Mutational analysis of a minibinder against a muconolactone isomerase domain-containing protein

The target was a muconolactone isomerase domain-containing protein.

Target sequence: MKFLVIDRGGSIELSPTEGESLFMQTRDWVRDMMDSGKIEMAYALSGEMASVMIYNVESNEELDDMLQDYPLSNYSVFEVYPLSDALRSFEKAAGVFGMRRQMAA

Starting binder sequence: GEEAKERRRYIRRLARRLGKYVQRNPDSVNEEVAEKAKELVRALVLPDSEETAAEIVEDIRELARALKKNGHEEVAEEYLEAV

Backbone model:
Amino acid sequence: MKFLVIDRGGSIELSPTEGESLFMQTRDWVRDMMDSGKIEMAYALSGEMASVMIYNVESNEELDDMLQDYPLSNYSVFEVYPLSDALRSFEKAAGVFGMRRQMAA
Amino acid sequence: GEEAKERRRYIRRLARRLGKYVQRNPDSVNEEVAEKAKELVRALVLPDSEETAAEIVEDIRELARALKKNGHEEVAEEYLEAV
């Protein structure tokens, strides 16, 4: 199962040393999840305190657990979107229009 | 070992969930609860260790007790049992 997760940062009231530690822990965690295939891709939104990642999980419960393991979790607002195959979706939509064309004939 | 690491991960998940509960309900909690929630969330910034895990467990208990006094009894009992 694949999910698009957008993580938008809130206010972070930490010392520079604590902030540095937190973001390095986050980088290391994301790298570990990418190495295992649990995160398929990860990018920062240019010019924003935000990121976008695709989670590759077996269940909603696994996704929830991973979002709680995410080191920035308490400083984050998550937007979560389930994903499906885009090409299949376009083919299905085209098929609906093909049926309408046949019925109008 | 691996069991200890898994327990520390579980403890951190509990702490993050409880911290989020307070963060999402700022108008329903008193000043003591809000301050203890900040203390819990700051402890999560510390590197993973047995010492930090023990601190986090105690911070969970303190926050849960404050929540119980503030009328959040069901949530408080859930987390006191879990740690």

All structures and binding effects below are model predictions and may differ from what experiments would show.

1. The first mutant, V41->L/V45->T, altered binder helix 2. V41 had rested against target N74 and Y75, while V45 had contacted target L14 and E18 and hydrogen-bonded through its backbone to target Q25. The pair was predicted to favor binding and became the incumbent. T45 kept the valine's contacts and added a backbone hydrogen bond to target S21; L41 retained only N74, to which binder Q23 lost a hydrogen bond. The new bond may have helped, but neither mutation was tested alone.

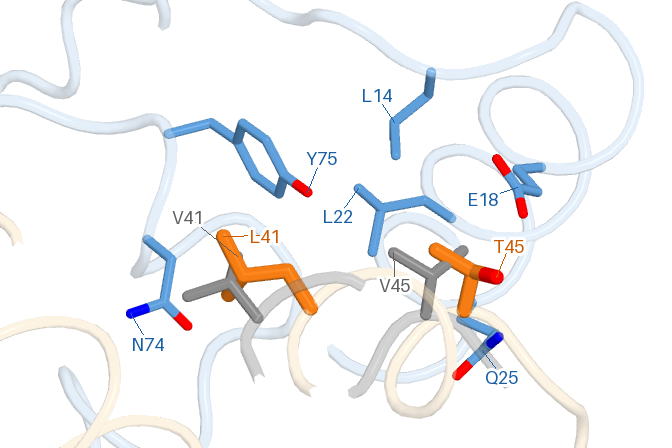
V41->L/V45->T with target L14, E18, L22, Q25, N74 and Y75, showing old side chains in gray, new ones in orange and target residues in blue. In every panel, a dashed line is a polar contact in that particular model; the description keeps to bonds found in a majority of the models.

2. R13->L replaced a helix 1 arginine that lay against target D65 and Q68 and formed salt bridges with target D65 and D69. Grafting it onto the incumbent greatly loosened the predicted grip on the target. The mutant could not be placed reliably, probably because leucine offered the two carboxylates no counter-charge.

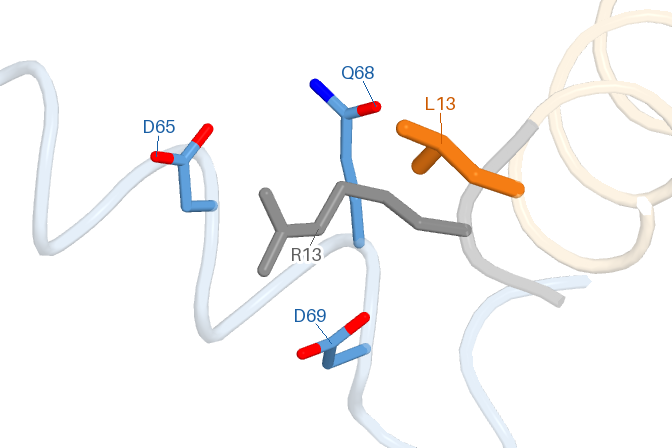
R13->L with target D65, Q68 and D69.

3. R17->F, one turn along helix 1, replaced an arginine that formed salt bridges with target D64 and D65 and leaned on target Q68. The predicted outcome was a large loss of affinity. F17 kept only the Q68 contact, and binder K20 now touched target S73 without hydrogen-bonding to it. Aromatic bulk was apparently no substitute for positive charge beside this acidic helix.

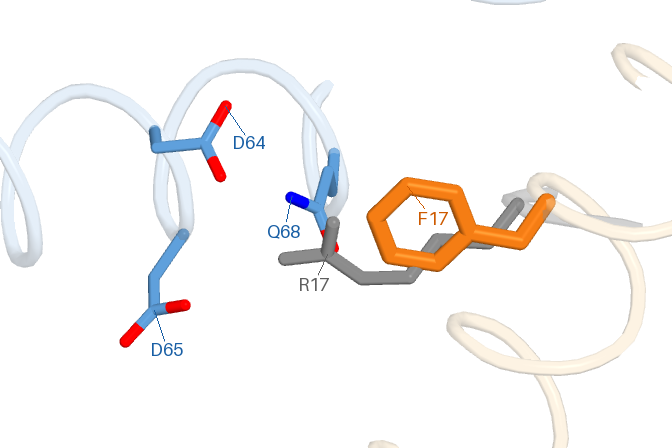
R17->F with target D64, D65 and Q68.

4. R12->E reversed the charge of a helix 1 residue that only grazed target Q25. With it in the sequence, computed affinity was much lower. E12 made no lasting target contact, binder R9 lost its contact with target D69, and binder T45 lost target L14. A less positive helix may have been drawn less well to the acidic surface, even from the edge of the interface.

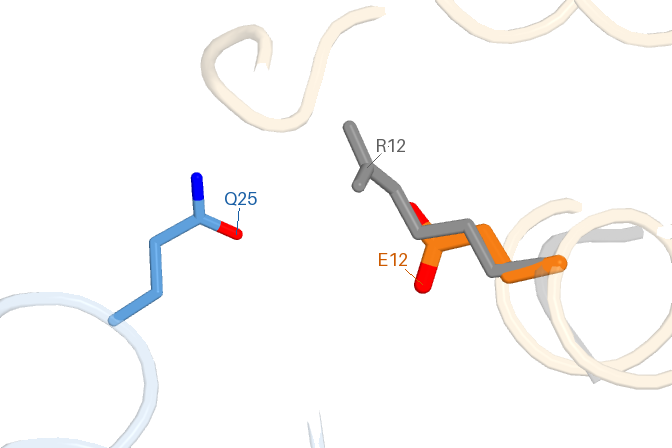
R12->E with target Q25.

5. R16->I changed a helix 1 arginine that hydrogen-bonded to the backbone of target Q68 and D69, lay against target N74 and bonded to it through its own backbone. The model gave a far worse binder, with no dependable placement on the target. The likely cause was that isoleucine's short, nonpolar side chain cannot donate hydrogen bonds to backbone carbonyls.

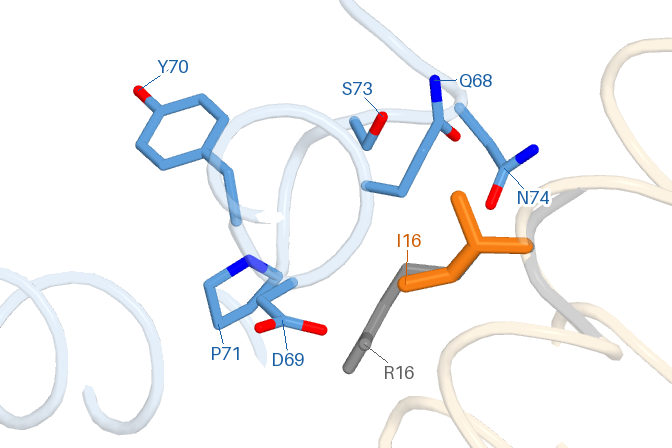
R16->I, laid onto the incumbent's pose, with target Q68, D69, Y70, P71, S73 and N74.

6. R12->E/Q23->N combined the charge reversal near target Q25 with a shorter amide at helix 1 position 23, where glutamine had contacted target N74 and hydrogen-bonded to its backbone. In the incumbent, the pair was predicted to be strongly unfavorable to binding. No trustworthy bound arrangement emerged. Asparagine may have fallen short of N74, but R12->E had been very damaging alone, so the effect of Q23->N remained unresolved.

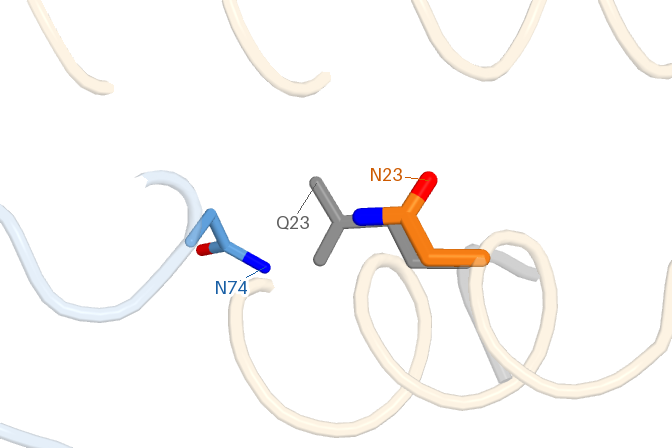
Q23->N with target N74.

7. P47->S replaced a proline in the binder loop after helix 2 that had no persistent target contact. Introducing it sharply weakened the modelled hold on the target, and the binding geometry became uncertain. Direct contacts did not explain this. Proline restricts the backbone and may have steadied the segment carrying binder T45.

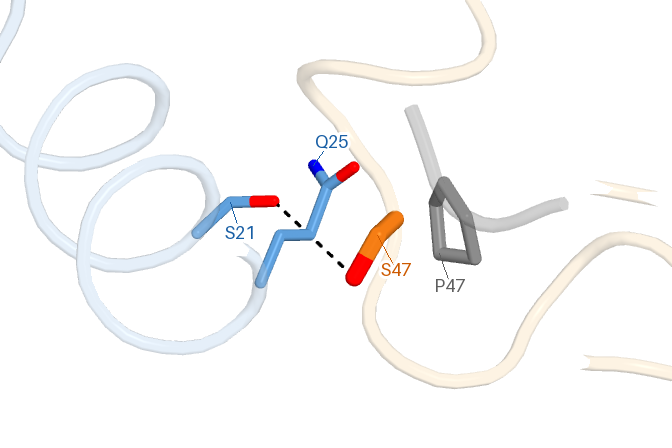
P47->S with target S21 and Q25.

8. D59->L replaced a helix 3 aspartate that likewise made no stable contact with the target. A gain of affinity was predicted, and this mutant became the incumbent. L59 did not engage the target either, although binder Q23 regained its hydrogen bond to target N74. The benefit was presumably indirect, perhaps from leucine's greater helix propensity or the removal of a negative charge.

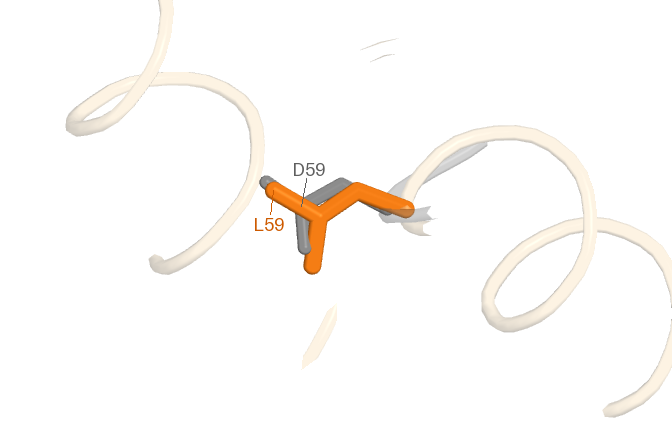
D59->L, with no target residue near enough to be drawn.

9. K20->H exchanged a helix 1 lysine that hydrogen-bonded to target Q68 and S73. Once histidine was in place, expected affinity was lower. H20 bonded to the S73 backbone and lay against target N74, but the Q68 bond disappeared, as did a bond from binder Q23 to N74. The shorter, mostly neutral ring probably served this polar site less well than a flexible, charged amine.

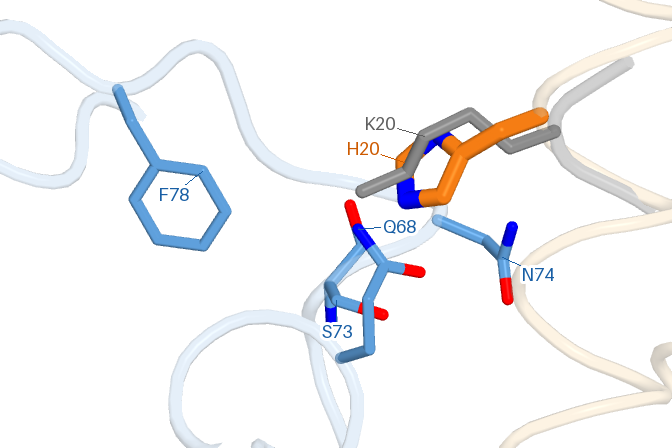
K20->H with target Q68, S73, N74 and F78.

10. R13->H/L46->Q altered the helix 1 arginine paired with target D65 and D69, along with a loop leucine that brushed target Q25. The result was a much poorer predicted binder. H13 still touched target D65 and Q68 but traded its salt bridges for a hydrogen bond to D69, and the Q46 backbone bonded to Q25. Binder R9 gained a salt bridge to D69, whereas binder R16 lost its bond to Q68 and binder R42 its contact with target E18. Lost charge at position 13 would fit the R13->L result, although the two mutations were not separated.

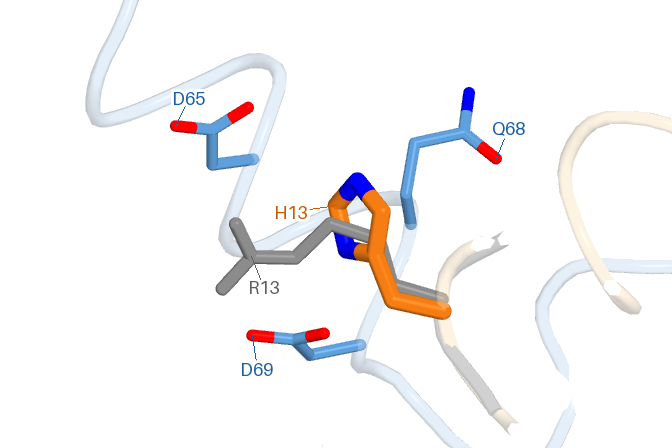
R13->H with target D65, Q68 and D69.

11. L41->I/L44->N changed two helix 2 leucines, the first resting on target N74 and the second skimming target Q25 and N74. Together they appeared highly unfavorable to binding in the model. I41 touched target N74 and Y75, while N44 found no regular partner. Binder R16 gained contact with target D69 and binder T45 with target L22, but both T45 and binder R42 lost target E18. Either a beta-branched residue or a helix-weakening asparagine might have shifted helix 2.

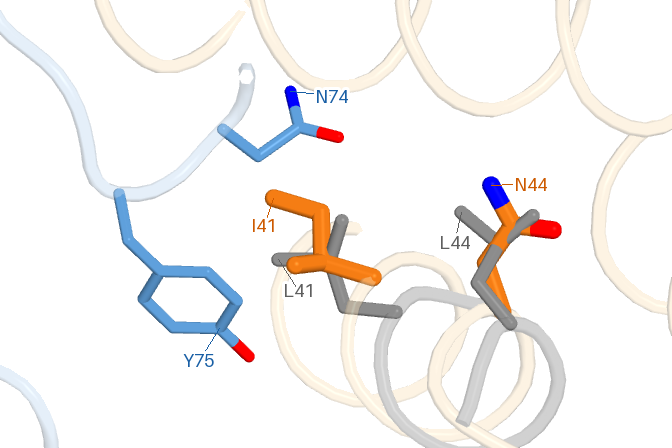
L41->I/L44->N with target N74 and Y75.

12. L41->D put a carboxylate in place of the leucine lying against target N74. Added to the incumbent, it greatly reduced the computed grip. D41 only grazed target N74 and Y75. Binder K20 picked up contact with N74, but binder R16 lost its packing there, binder Q23 lost a hydrogen bond, and binder R13 left target Q68. A short, charged side chain probably covered this target loop poorly and was costly to strip of water.

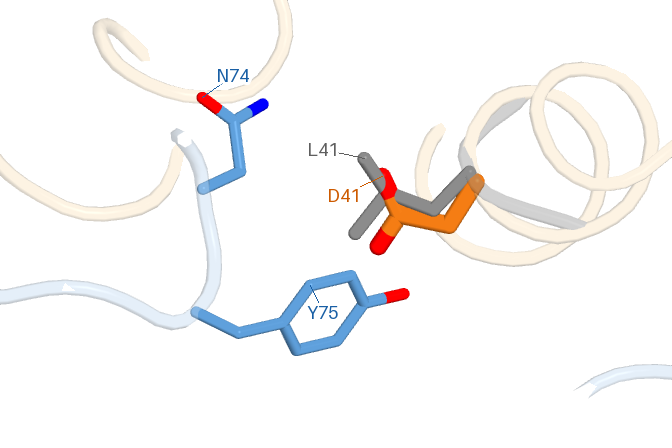
L41->D with target N74 and Y75.

13. R42->E reversed the charge of a helix 2 arginine that lay alongside target E18. The prediction was a large drop in affinity. E42 brought its negative charge close to that of E18, suggesting repulsion. The changes extended to helix 1, where binder R13 lost contact with target Q68 and binder Q23 lost a hydrogen bond to target N74.

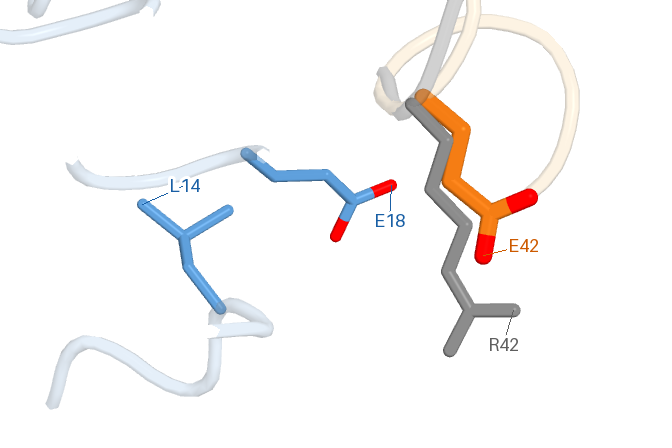
R42->E with target L14 and E18.

14. G19->V added a side chain in helix 1, where glycine had scarcely reached target N74. With valine present, predicted affinity was higher, and the mutant became the incumbent. V19 settled against N74, and binder L41 gained contact with target Y75. The small hydrophobic group probably filled a gap beside the target loop, and replacing glycine may also have stiffened the helix.

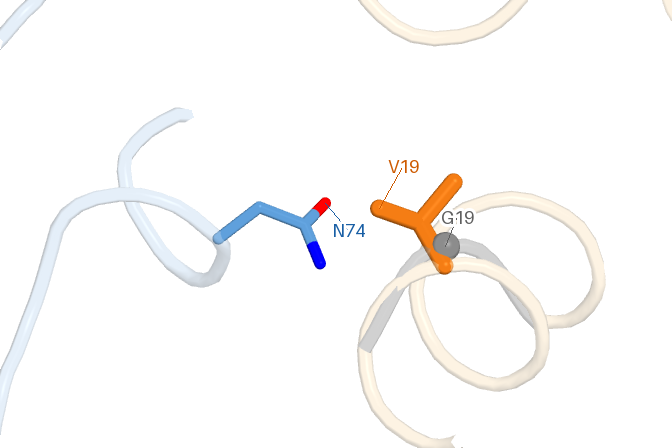
G19->V with target N74.

15. R16->A/K20->E replaced two basic residues of helix 1. R16 had engaged the target's Q68 backbone and N74, and K20 had hydrogen-bonded to the backbone and side chain of target S73. The pair yielded a far weaker predicted binder whose position could not be assigned with confidence. Lost hydrogen-bond donors and a more negative helix were both plausible causes, and the share of each mutation was unknown.

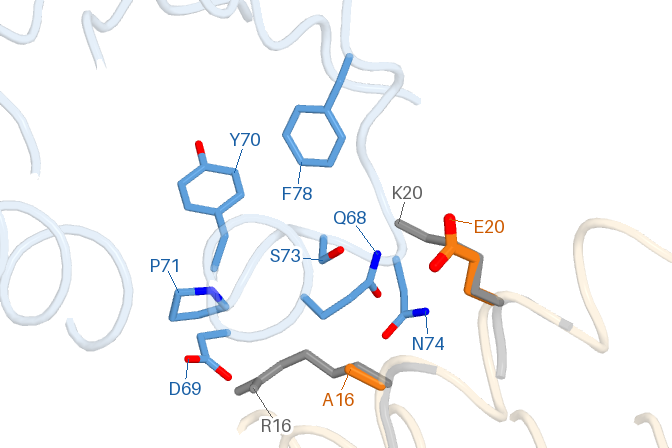
R16->A/K20->E, laid onto the incumbent's pose, with target Q68, D69, Y70, P71, S73, N74 and F78.

16. T45->S removed a methyl group from the helix 2 threonine that contacted target L14 and E18 and bonded through its backbone to target S21 and Q25. The mutation was predicted to disfavor binding. S45 preserved those hydrogen bonds and the E18 contact but touched target L22 instead of L14, suggesting that the methyl supplied useful packing against L14.

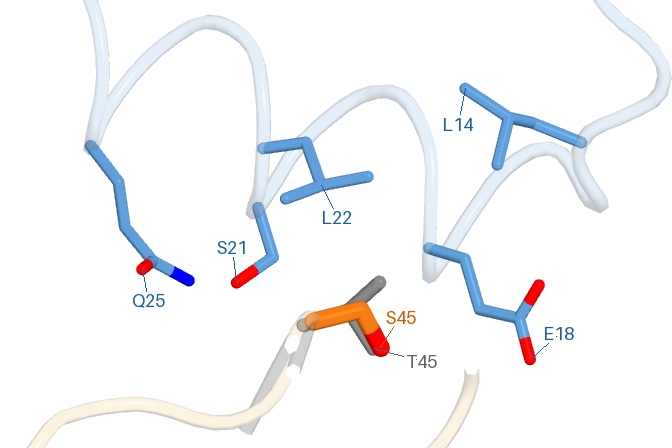
T45->S with target L14, E18, S21, L22 and Q25.

17. K20->D substituted a short acid for the helix 1 lysine bonded to target S73. Grafted onto the incumbent, it loosened the modelled grip. D20 lost the S73 bonds and only brushed target Q68 and N74. Binder R17 gained a backbone hydrogen bond to Q68, while binder Q23 lost a bond to N74. As with histidine, the site seemed to prefer the reach and positive charge of lysine.

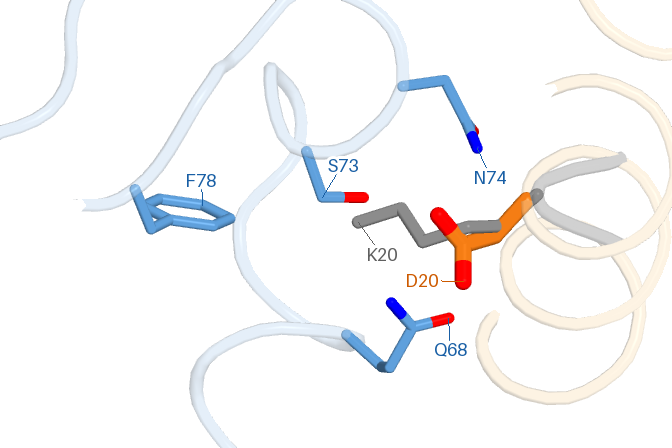
K20->D with target Q68, S73, N74 and F78.

The best design overall was mutant 14, carrying G19->V/V41->L/V45->T/D59->L. It was predicted to bind far better than the starting design, and its interface was modelled with confidence.

Final binder sequence: GEEAKERRRYIRRLARRLVKYVQRNPDSVNEEVAEKAKELLRALTLPDSEETAAEIVELIRELARALKKNGHEEVAEEYLEAV

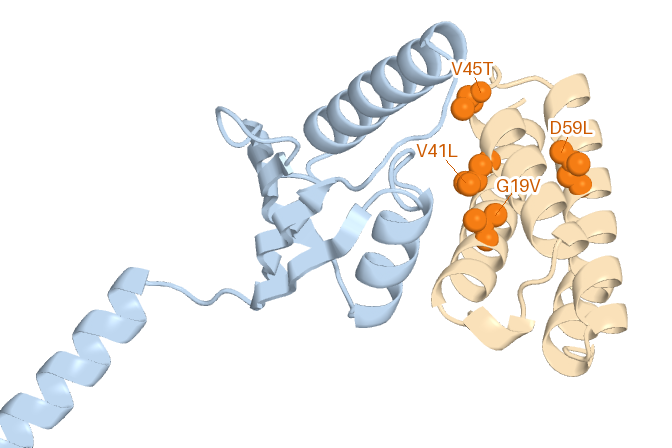
The final complex, with the target in pale blue, the binder in pale orange and side chains that differ from the start as orange spheres.

The predictions favored long, basic side chains along binder helix 1: arginines at 13 and 17 to pair with target D64, D65 and D69, arginine at 16 to reach the target's Q68 backbone, and lysine at 20 to bond with target S73. Around target N74 and Y75, they favored hydrophobic cover from binder V19 and L41, alongside the amide of binder Q23. Near target L14, E18, S21 and Q25, they preferred arginine at binder position 42 and threonine at 45, the latter combining side-chain packing with backbone hydrogen bonds.

Outside the main contacts, the predictions supported keeping binder R12 and P47 and placing leucine at 59. They argued against exchanging the helix 1 interface arginines for hydrophobic residues, trimming the side chains at 20 or 45, and introducing acids at 12, 20, 41 or 42 of a binder facing an already acidic surface.